Designing a minibinder for L-glyceraldehyde 3-phosphate reductase

This site on L-glyceraldehyde 3-phosphate reductase is built mostly from loops, with aromatic rings, charged side chains and backbone groups close together. A binder has to cover the greasy surfaces while compensating the polar groups for the water it displaces. All structures and binding outcomes here are computed predictions, not experimental findings.

Target sequence: MEYRRMGRAGLKLSALSLGAWVTYGGQVGQEIAEQCMAAAYEHGVNFFDNAESYAGGNAEIVMGNVIKKLGWRREGLVVSTKVFWGGDGPNDTGLSHKHIIEGVNNALRRLQMEYVDLVFCHRPDPQTPIEETVRAMDIVIKQGKAFYWGTSEWSAAEIMAADGIARRYGLTPPSMEQPEYNMLHRQRFEKEYAPLYRDLGYGTTIWSPLASGVLTGKYNDGIPEGTRAALPGYEWLRNSAVTPERVEKVKKLKPIADELGCTTAQMALAWCLTNPNVSTVITGASRAEQVHENMKALDVLPKLTDEVLARIEEVLDNRPR

Starting binder, 63 residues: RKYSFEDLEDFGFDIFAFEDFDEFMYRKYLELVKSGKFAPTKEEMQEFKNEFLEIAFEIFGGV

Computed backbone of the complex, before any changes:
């Protein structure tokens, strides 16, 4: 396993990490989660990502149960949660001071932990001033309930505003982003976020490294005609998941992966790790075999020479300008 | 026909579809805020969840 600093922070993350979506609650869901988490831990994964919204809070309950059952040393783990969707009341959603405090406390109870290492603002809140959010996160950090706070899918402008507010008032600035990053989606990460890496030393825990599964090749036959996804108002799903342009690129990536002796998915995971601004790649799995398959991306990474990367870039034709 | 997240797992739907769920729910939340609401109701949350599951099944379930 390779370990990377979370930007300029002293925290070290395994280059590959595990998302909490392997858990659905109940005994069957917990057994599957235990198998996936144990497999990841055996490979040296130290970062386990979660959120208050995942399975209505059951993902946090199951993760807490599994860690306790397996007797893992807490100091060896990096555990994250995210706040935004805590319930259906008018103050249960968003990034108000009230919800941040209550959301973190409720997450700690479900996780059976005294602290998380990372807490994310799961999305920008257009209804809450950024200063209110920064002040609430500073309290969470100073109480010792989290060690770093960060953002997910915030603009560079919003992050710089949060940083400026925190530094102006002697508060804790945000440290990391959880953004979408993959071979097919790189503009924000590589271009828009460049000032964050340069000026803030911002860390990243990236999601959707396989572009909603497109980079596995499993959707190469396209989306069936007449589906609800073809209706007006669902363009975001078609454009972000499966498009003719994306599928054509994935088909052209396969010969390169075959020459490297790996799957297209393994090459796509390893490609994310060629960017030094990636602190960790969050992987998903529904069974232990997928964990083992994903970890083989670490064996692919040294095969991504400048020549191989140039061939990949020619196929992608999407380098940010 | 009503789908659940467990039904999508049986069809081989992976964790990446749950990341798309977060994005779908956020887009629905932004529409509500633009309309002058503060948050979705319990019924609206369930309707959005059901809508996402139907779309995801059509795209990722191969039907």
């Amino acid at each position: 396993m390779e370990y990377r600093r979370m930007g300029r922070a002293g925290l070290k993350l395994s280059a590959l990490s595990l998302g909490a979506w392997v858990t659905y609650g109940g005994q069957v869901g917990q057994e599957i989660a235990e198998q996936c988490m144990a497999a990841a831990y055996e490979h040296g994964v130290n970062f386990f990502d979660n959120a208050e919204s995942y399975a209505g809070g059951n993902a946090e309950i199951v993760m807490g149960n599994v860690i306790k059952k397996l007797g893992w040393r807490r100091e060896g783990l990096v555990v994250s949660t995210k706040v935004f969707w805590g319930g259906d009341g008018p103050n249960d959603t968003g990034l108000s001071h009230k919800h941040i405090i209550e959301g973190v406390n409720n997450a700690l109870r479900r996780l059976q932990m005294e602290y998380v290492d990372l807490v994310f603002c799961h999305r920008p809140d257009p209804q809450t001033p950024i200063e209110e959010t920064v002040r609430a996160m500073d309290i969470v950090i100073k109480q010792g309930k989290a060690f770093y706070w960060g953002t997910s899918e915030w603009s560079a402008a919003e992050i710089m505003a949060a940083d400026g507010i925190a530094r102006r008032y002697g508060l804790t600035p945000p440290s990391m982003e959880q953004p979408e990053y993959n071979m097919l989606h790189r503009q924000r990460f590589e271009k828009e976020y460049a000032p964050l890496y340069r000026d803030l030393g911002y860390g990243t825990t990236i999601w959707s490294p396989l572009a909603s599964g497109v980079l596995t090749g499993k959707y190469n036959d396209g989306i069936p005609e007449g589906t609800r996804a073809a209706l007006p108002g669902y363009e975001w799903l078609r454009n972000s998941a499966v498009t003719p342009e994306r599928v054509e690129k994935v088909k052209k990536l396969k010969p390169i992966a075959d020459e490297l002796g790996c799957t297209t998915a393994q090459m796509a995971l390893a490609w994310c790790l060629t960017n030094p601004n990636v602190s960790t790649v969050i992987t998903g799995a529904s069974r232990a075999e997928q964990v083992h398959e994903n970890m083989k991306a670490l064996d692919v990474l040294p095969k991504l020479t400048d020549e191989v990367l140039a061939r990949i870039e020619e196929v992608l034709d999407n380098r940010p300008r | 026909r009503k789908y659940s997240f467990e039904d999508l797992e049986d069809f081989g739907f992976d964790i990446f579809a749950f990341e798309d769920f977060d994005e779908f729910m956020y887009r629905k939340y932004l529409e509500l805020v633009k309309s002058g609401k503060f948050a979705p109701t319990k019924e609206e949350m369930q309707e959005f969840k059901n809508e996402f599951l139907e779309i995801a099944f059509e795209i990722f379930g191969g039907v």

The binder meets the target mainly through its second and third helices. Each trial edits the working design, the best binder so far, and is compared with it. Residues belong to the binder unless marked as the target's.

Do D to L at position 22 and F to Y at position 24 leave predicted affinity intact? No, it drops sharply. In helix 2, D22 hydrogen bonds to target H122 and F24 rests against target W236. Leucine cannot make that bond and tyrosine adds a hydroxyl to accommodate, but the variant has no reliable pose, so either could be responsible.

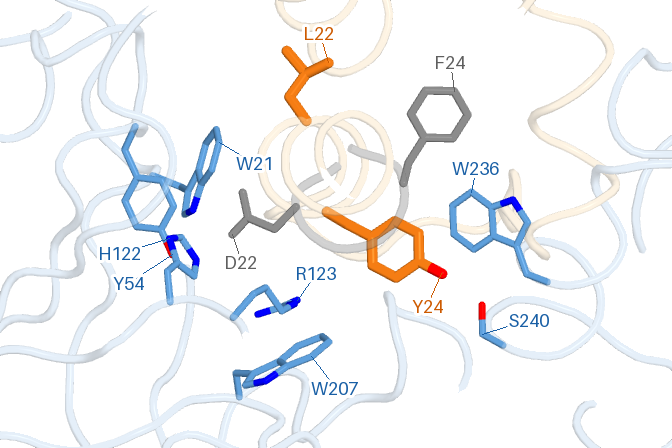
D to L at position 22 and F to Y at position 24, overlaid on the earlier pose near target H122 and W236, with old side chains gray, new ones orange and target residues blue. Here and below, any dashes link polar atoms that lie close in one sampled model; a bond that most other predictions lack is treated as absent in the text.

Do I to L at position 15, Y to I at position 26 and E to T at position 58 make the binder bind better? No, it is predicted to bind far worse, and its placement becomes uncertain. Originally, I15 touches target W21 and G284, and E58 hydrogen bonds to the backbone of target R228. Y26 nestles among target F84, W85, R123 and P124, bonding to the last one's backbone. Losing its ring and hydroxyl is a plausible cause, though not an isolated one.

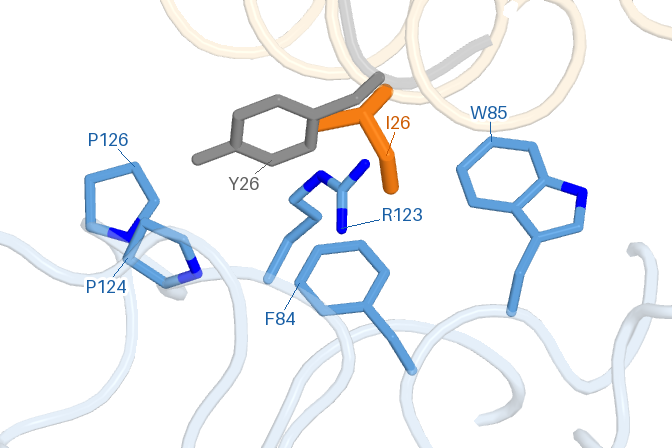
Y to I at position 26, among target F84, W85, R123 and P124.

Good or bad for predicted binding: E to H at position 58 and I to V at position 59? Bad. In helix 3, E58 meets target T227 and R228, while I59 contacts target A229 and L237. No dependable pose emerges, but losing a negative charge beside arginine or shortening a hydrophobic contact could each hurt.

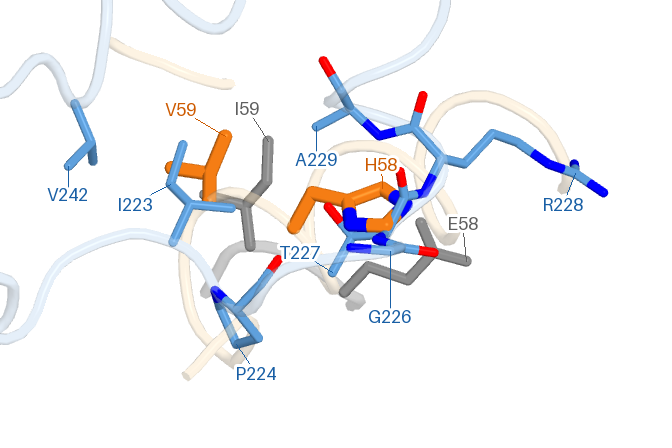
E to H at position 58 and I to V at position 59, overlaid on the earlier pose near target T227, R228 and A229.

Do D to S at position 14, E to A at position 19 and F to L at position 24 strengthen predicted binding? No, it gets much weaker. Loop residue D14 forms a salt bridge with target K218, and E19 and F24 lie against target W207 and W236, respectively. Smaller side chains probably give up some of these contacts, although the variant cannot be placed reliably.

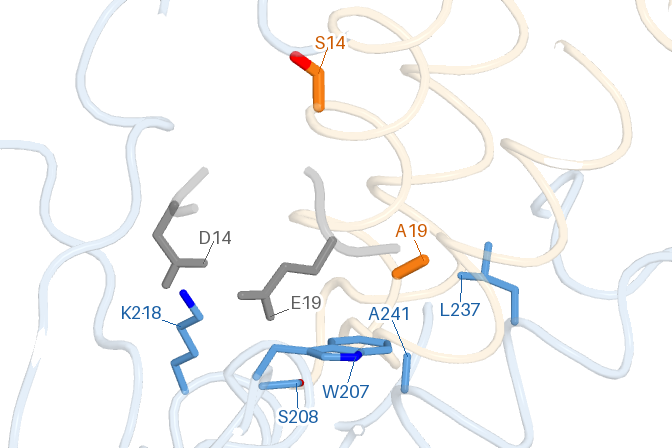
D to S at position 14 and E to A at position 19, overlaid on the earlier pose near target K218 and W207.

Do E to Q at position 19, M to K at position 45 and F to W at position 60 leave predicted affinity intact? It actually increases, and all three are carried forward. Q19 stays against target W207 and adds a hydrogen bond to the backbone of target S208. M45 has no steady partner, whereas K45 bonds to the backbone of target G87 and pairs its charge with target D88. W60 keeps target Y219 and trades target A241 for S212. The new polar contacts may explain the gain.

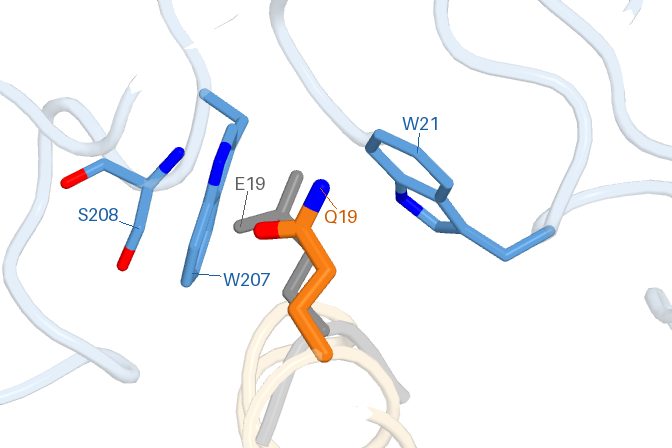
E to Q at position 19, beside target W207 and S208.

Do I to P at position 15 and W to F at position 60 make the binder bind better? No, predicted binding stays about the same, and neither is kept. P15 loses target G284 and only grazes target W21, which F18 now contacts. F60 keeps target S212 and Y219 and adds V242, suggesting that either aromatic side chain can serve.

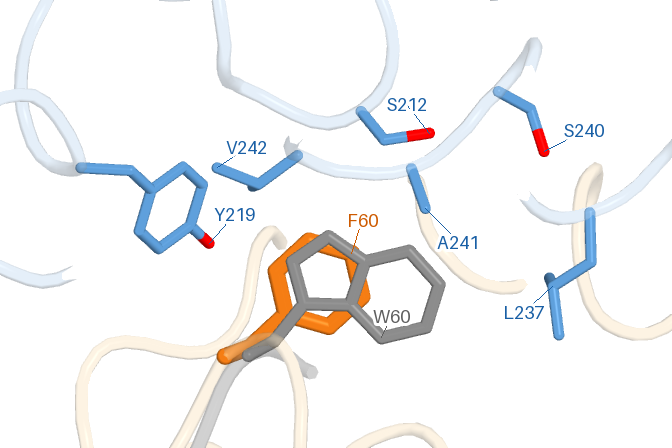
W to F at position 60, beside target S212, Y219 and V242.

Good or bad for predicted binding: E to I at position 9, D to E at position 14 and F to I at position 18? Neither, so the working design stands. I9 and I18 gain contacts with target T23 and W21, respectively. The longer E14 loosens the packing on target S212 and G213, and E54 loses its salt bridge to target R228. Gains and losses may cancel.

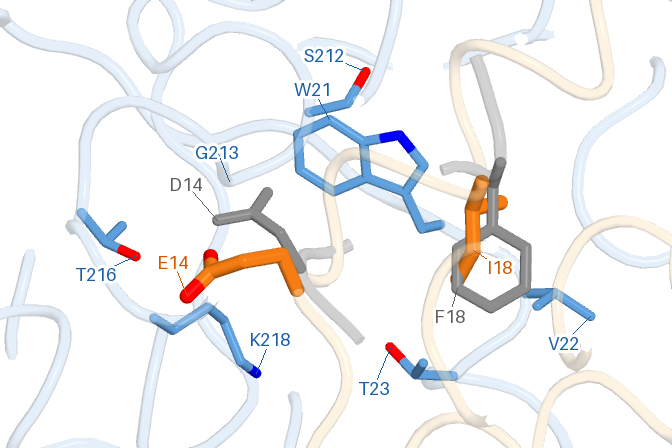
D to E at position 14 and F to I at position 18, near target W21, G213 and K218.

Do D to E at position 22, F to K at position 52 and V to T at position 63 strengthen predicted binding? No, it gets far weaker. E22 keeps the bond to target H122, but the binder shifts and loses hydrogen bonds to target K218 and Q127. Positions 52 and 63 have no steady target contact before or after. The longer acid may displace helix 2, or K52 may disturb the binder's own fold.

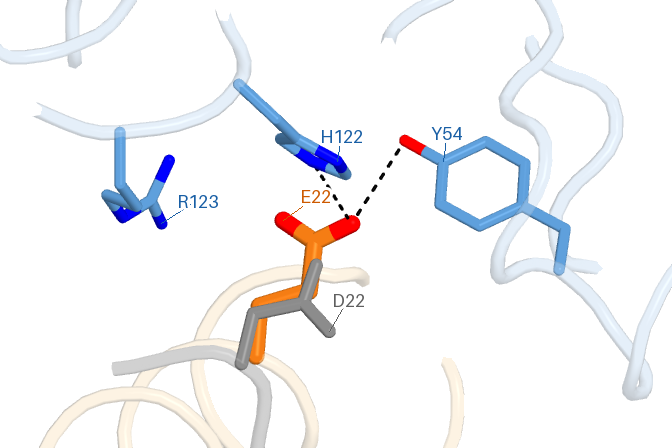
D to E at position 22, beside target Y54, H122 and R123.

Do F to L at position 13 and K to Y at position 45 leave predicted affinity intact? No, it falls steeply, leaving no trustworthy pose. Tyrosine cannot replace the salt bridge from K45 to target D88. F13 only brushes target K218 and Y219, though its ring might support the binder's loop.

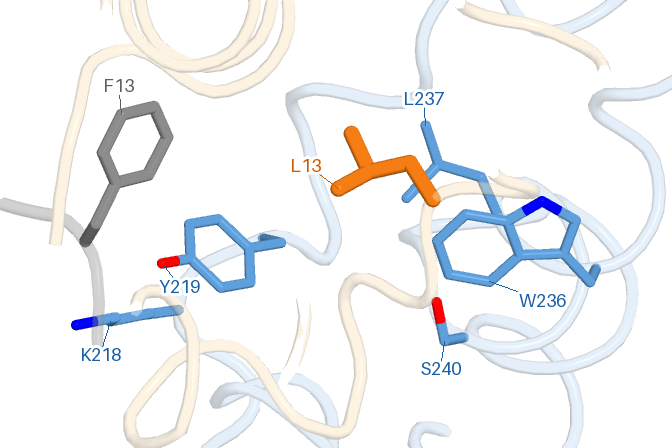
F to L at position 13, overlaid on the earlier pose near target K218 and Y219.

Do L to M at position 30, K to L at position 42 and I to F at position 59 make the binder bind better? No, it is predicted to bind much worse. L30 rests on target P126, K42 on target D88, and I59 on target A229, L237 and A241. The new contacts are uncertain, but removing a positive charge near an acid or crowding a ring into position 59 could be costly.

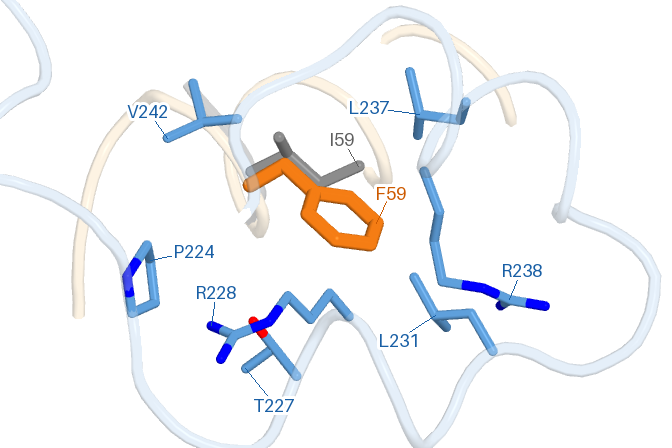
I to F at position 59, near target T227, L237 and V242.

Good or bad for predicted binding: F to D at position 16 and Q to N at position 19? Good, and both join the working design. F16 spreads across target W21, S208, P209 and T283, while the smaller D16 sits against target S208 and S212. N19 retains target W207, adds target W21 and still hydrogen bonds to target S208. Nearby, D14 regains its salt bridge to target K218. Short polar side chains may let this end of helix 2 settle better.

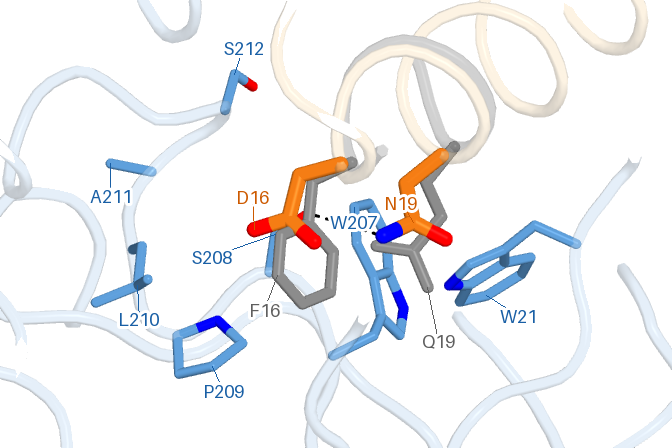
F to D at position 16 and Q to N at position 19, near target W207, S208 and S212.

Do D to W at position 14, E to Y at position 51 and I to W at position 59 strengthen predicted binding? No, it weakens greatly. D14 fits against target S212 and G213 while pairing with target K218, E51 hydrogen bonds to target Y234, and I59 touches target A241. Bulky rings remove the salt bridge and may not fit, though there is no reliable pose to confirm crowding.

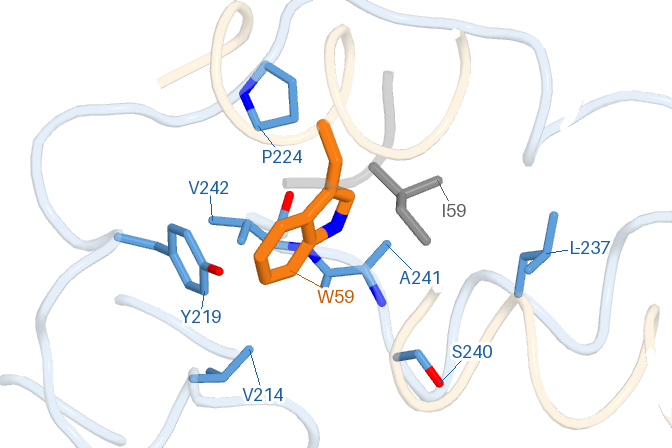
I to W at position 59, overlaid on the earlier pose near target L237, A241 and V242.

Do E to I at position 9, I to P at position 15 and V to I at position 33 leave predicted affinity intact? It actually rises, and all three are kept. I9 has no steady partner, and P15 retains target G284 and A285 but loses S286. The larger I33 reaches target P126 as well as Q127. Elsewhere, D16 gains hydrogen bonds to the backbone of target L210 and A211, and D22 gains one to target Y54. Since I9 and P15 each appear in earlier neutral trials, I33 is a tempting explanation, but the surrounding sequence differs and the credit remains shared.

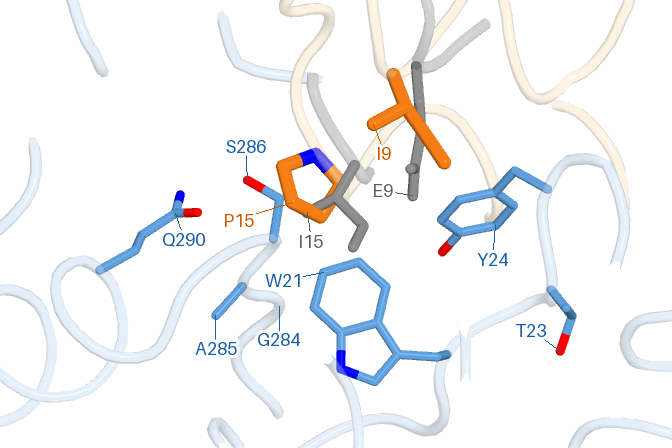
E to I at position 9 and I to P at position 15, with target T23, G284, A285 and S286.

Do F to L at position 38, A to V at position 39 and I to L at position 55 make the binder bind better? No, predicted binding is far worse. L38 loses the hydrogen bond that the F38 backbone makes to target Q127, perhaps because the ring helps shape this loop. V39 firms up a faint contact with target P90, while L55 keeps target L237 but trades R228 for Y234. N19 also loses its bond to target S208.

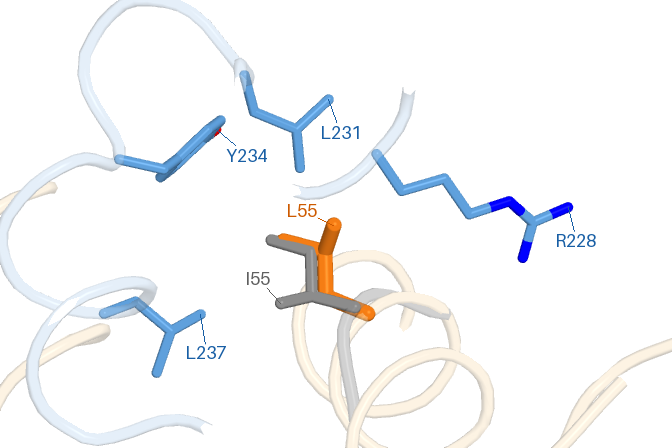
I to L at position 55, beside target R228, Y234 and L237.

Good or bad for predicted binding: F to A at position 13 and A to V at position 39? Bad. Position 13 skims target K218 and Y219 either way, and V39 again meets target P90, so the local contacts do not explain the decline. It may be indirect, as D14 loses target S212 and E51 loses its salt bridge to target R228.

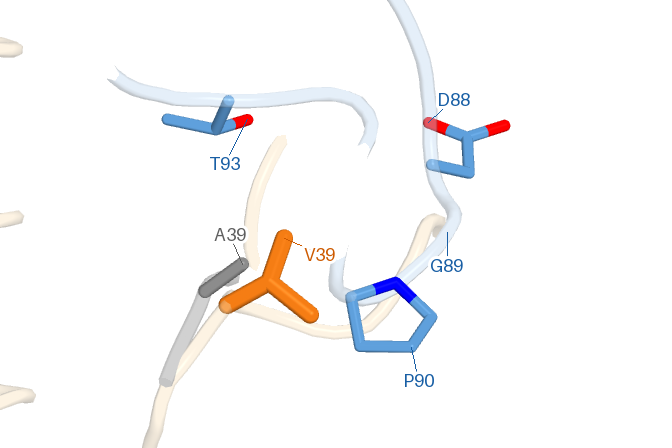
A to V at position 39, near target G89, P90 and T93.

The best design carries I9, P15, D16, N19, I33, K45 and W60, and is predicted to bind far better than the start, with a confidently modelled interface.

Its sequence: RKYSFEDLIDFGFDPDAFNDFDEFMYRKYLELIKSGKFAPTKEEKQEFKNEFLEIAFEIWGGV

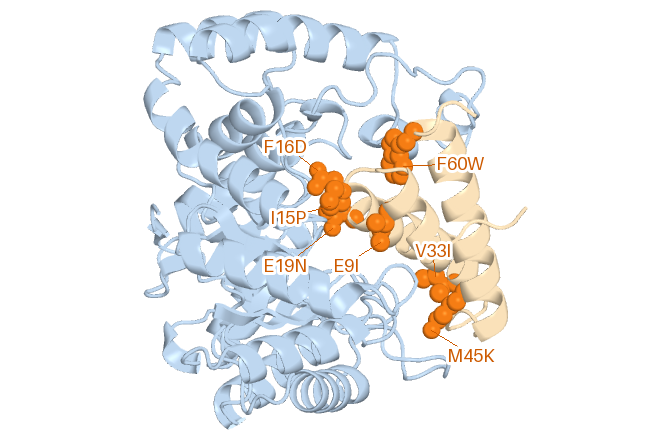
The final complex, with the target pale blue, the binder pale orange and side chains that differ from the start as orange spheres.

Because the edits come in groups, preferences at single positions remain inferences. The predictions favor short polar side chains in and just before helix 2: D14 beside target K218, D16 and N19 along target S208 to S212, and D22 at target Y54 and H122. Farther along, they favor aromatic F24 on target W236, Y26 on target F84 and W85, and aliphatic L30 and I33 around target P126. In helix 3 they favor lysines at 42 and 45 near target D88, glutamates at 51, 54 and 58 around target R228, isoleucines at 55 and 59, and an aromatic residue at 60 against target Y219. They disfavor designs that replace D22, F24 or Y26, remove the complementary charges, put a bulky ring at 59, or shrink the loop phenylalanines at 13 and 38.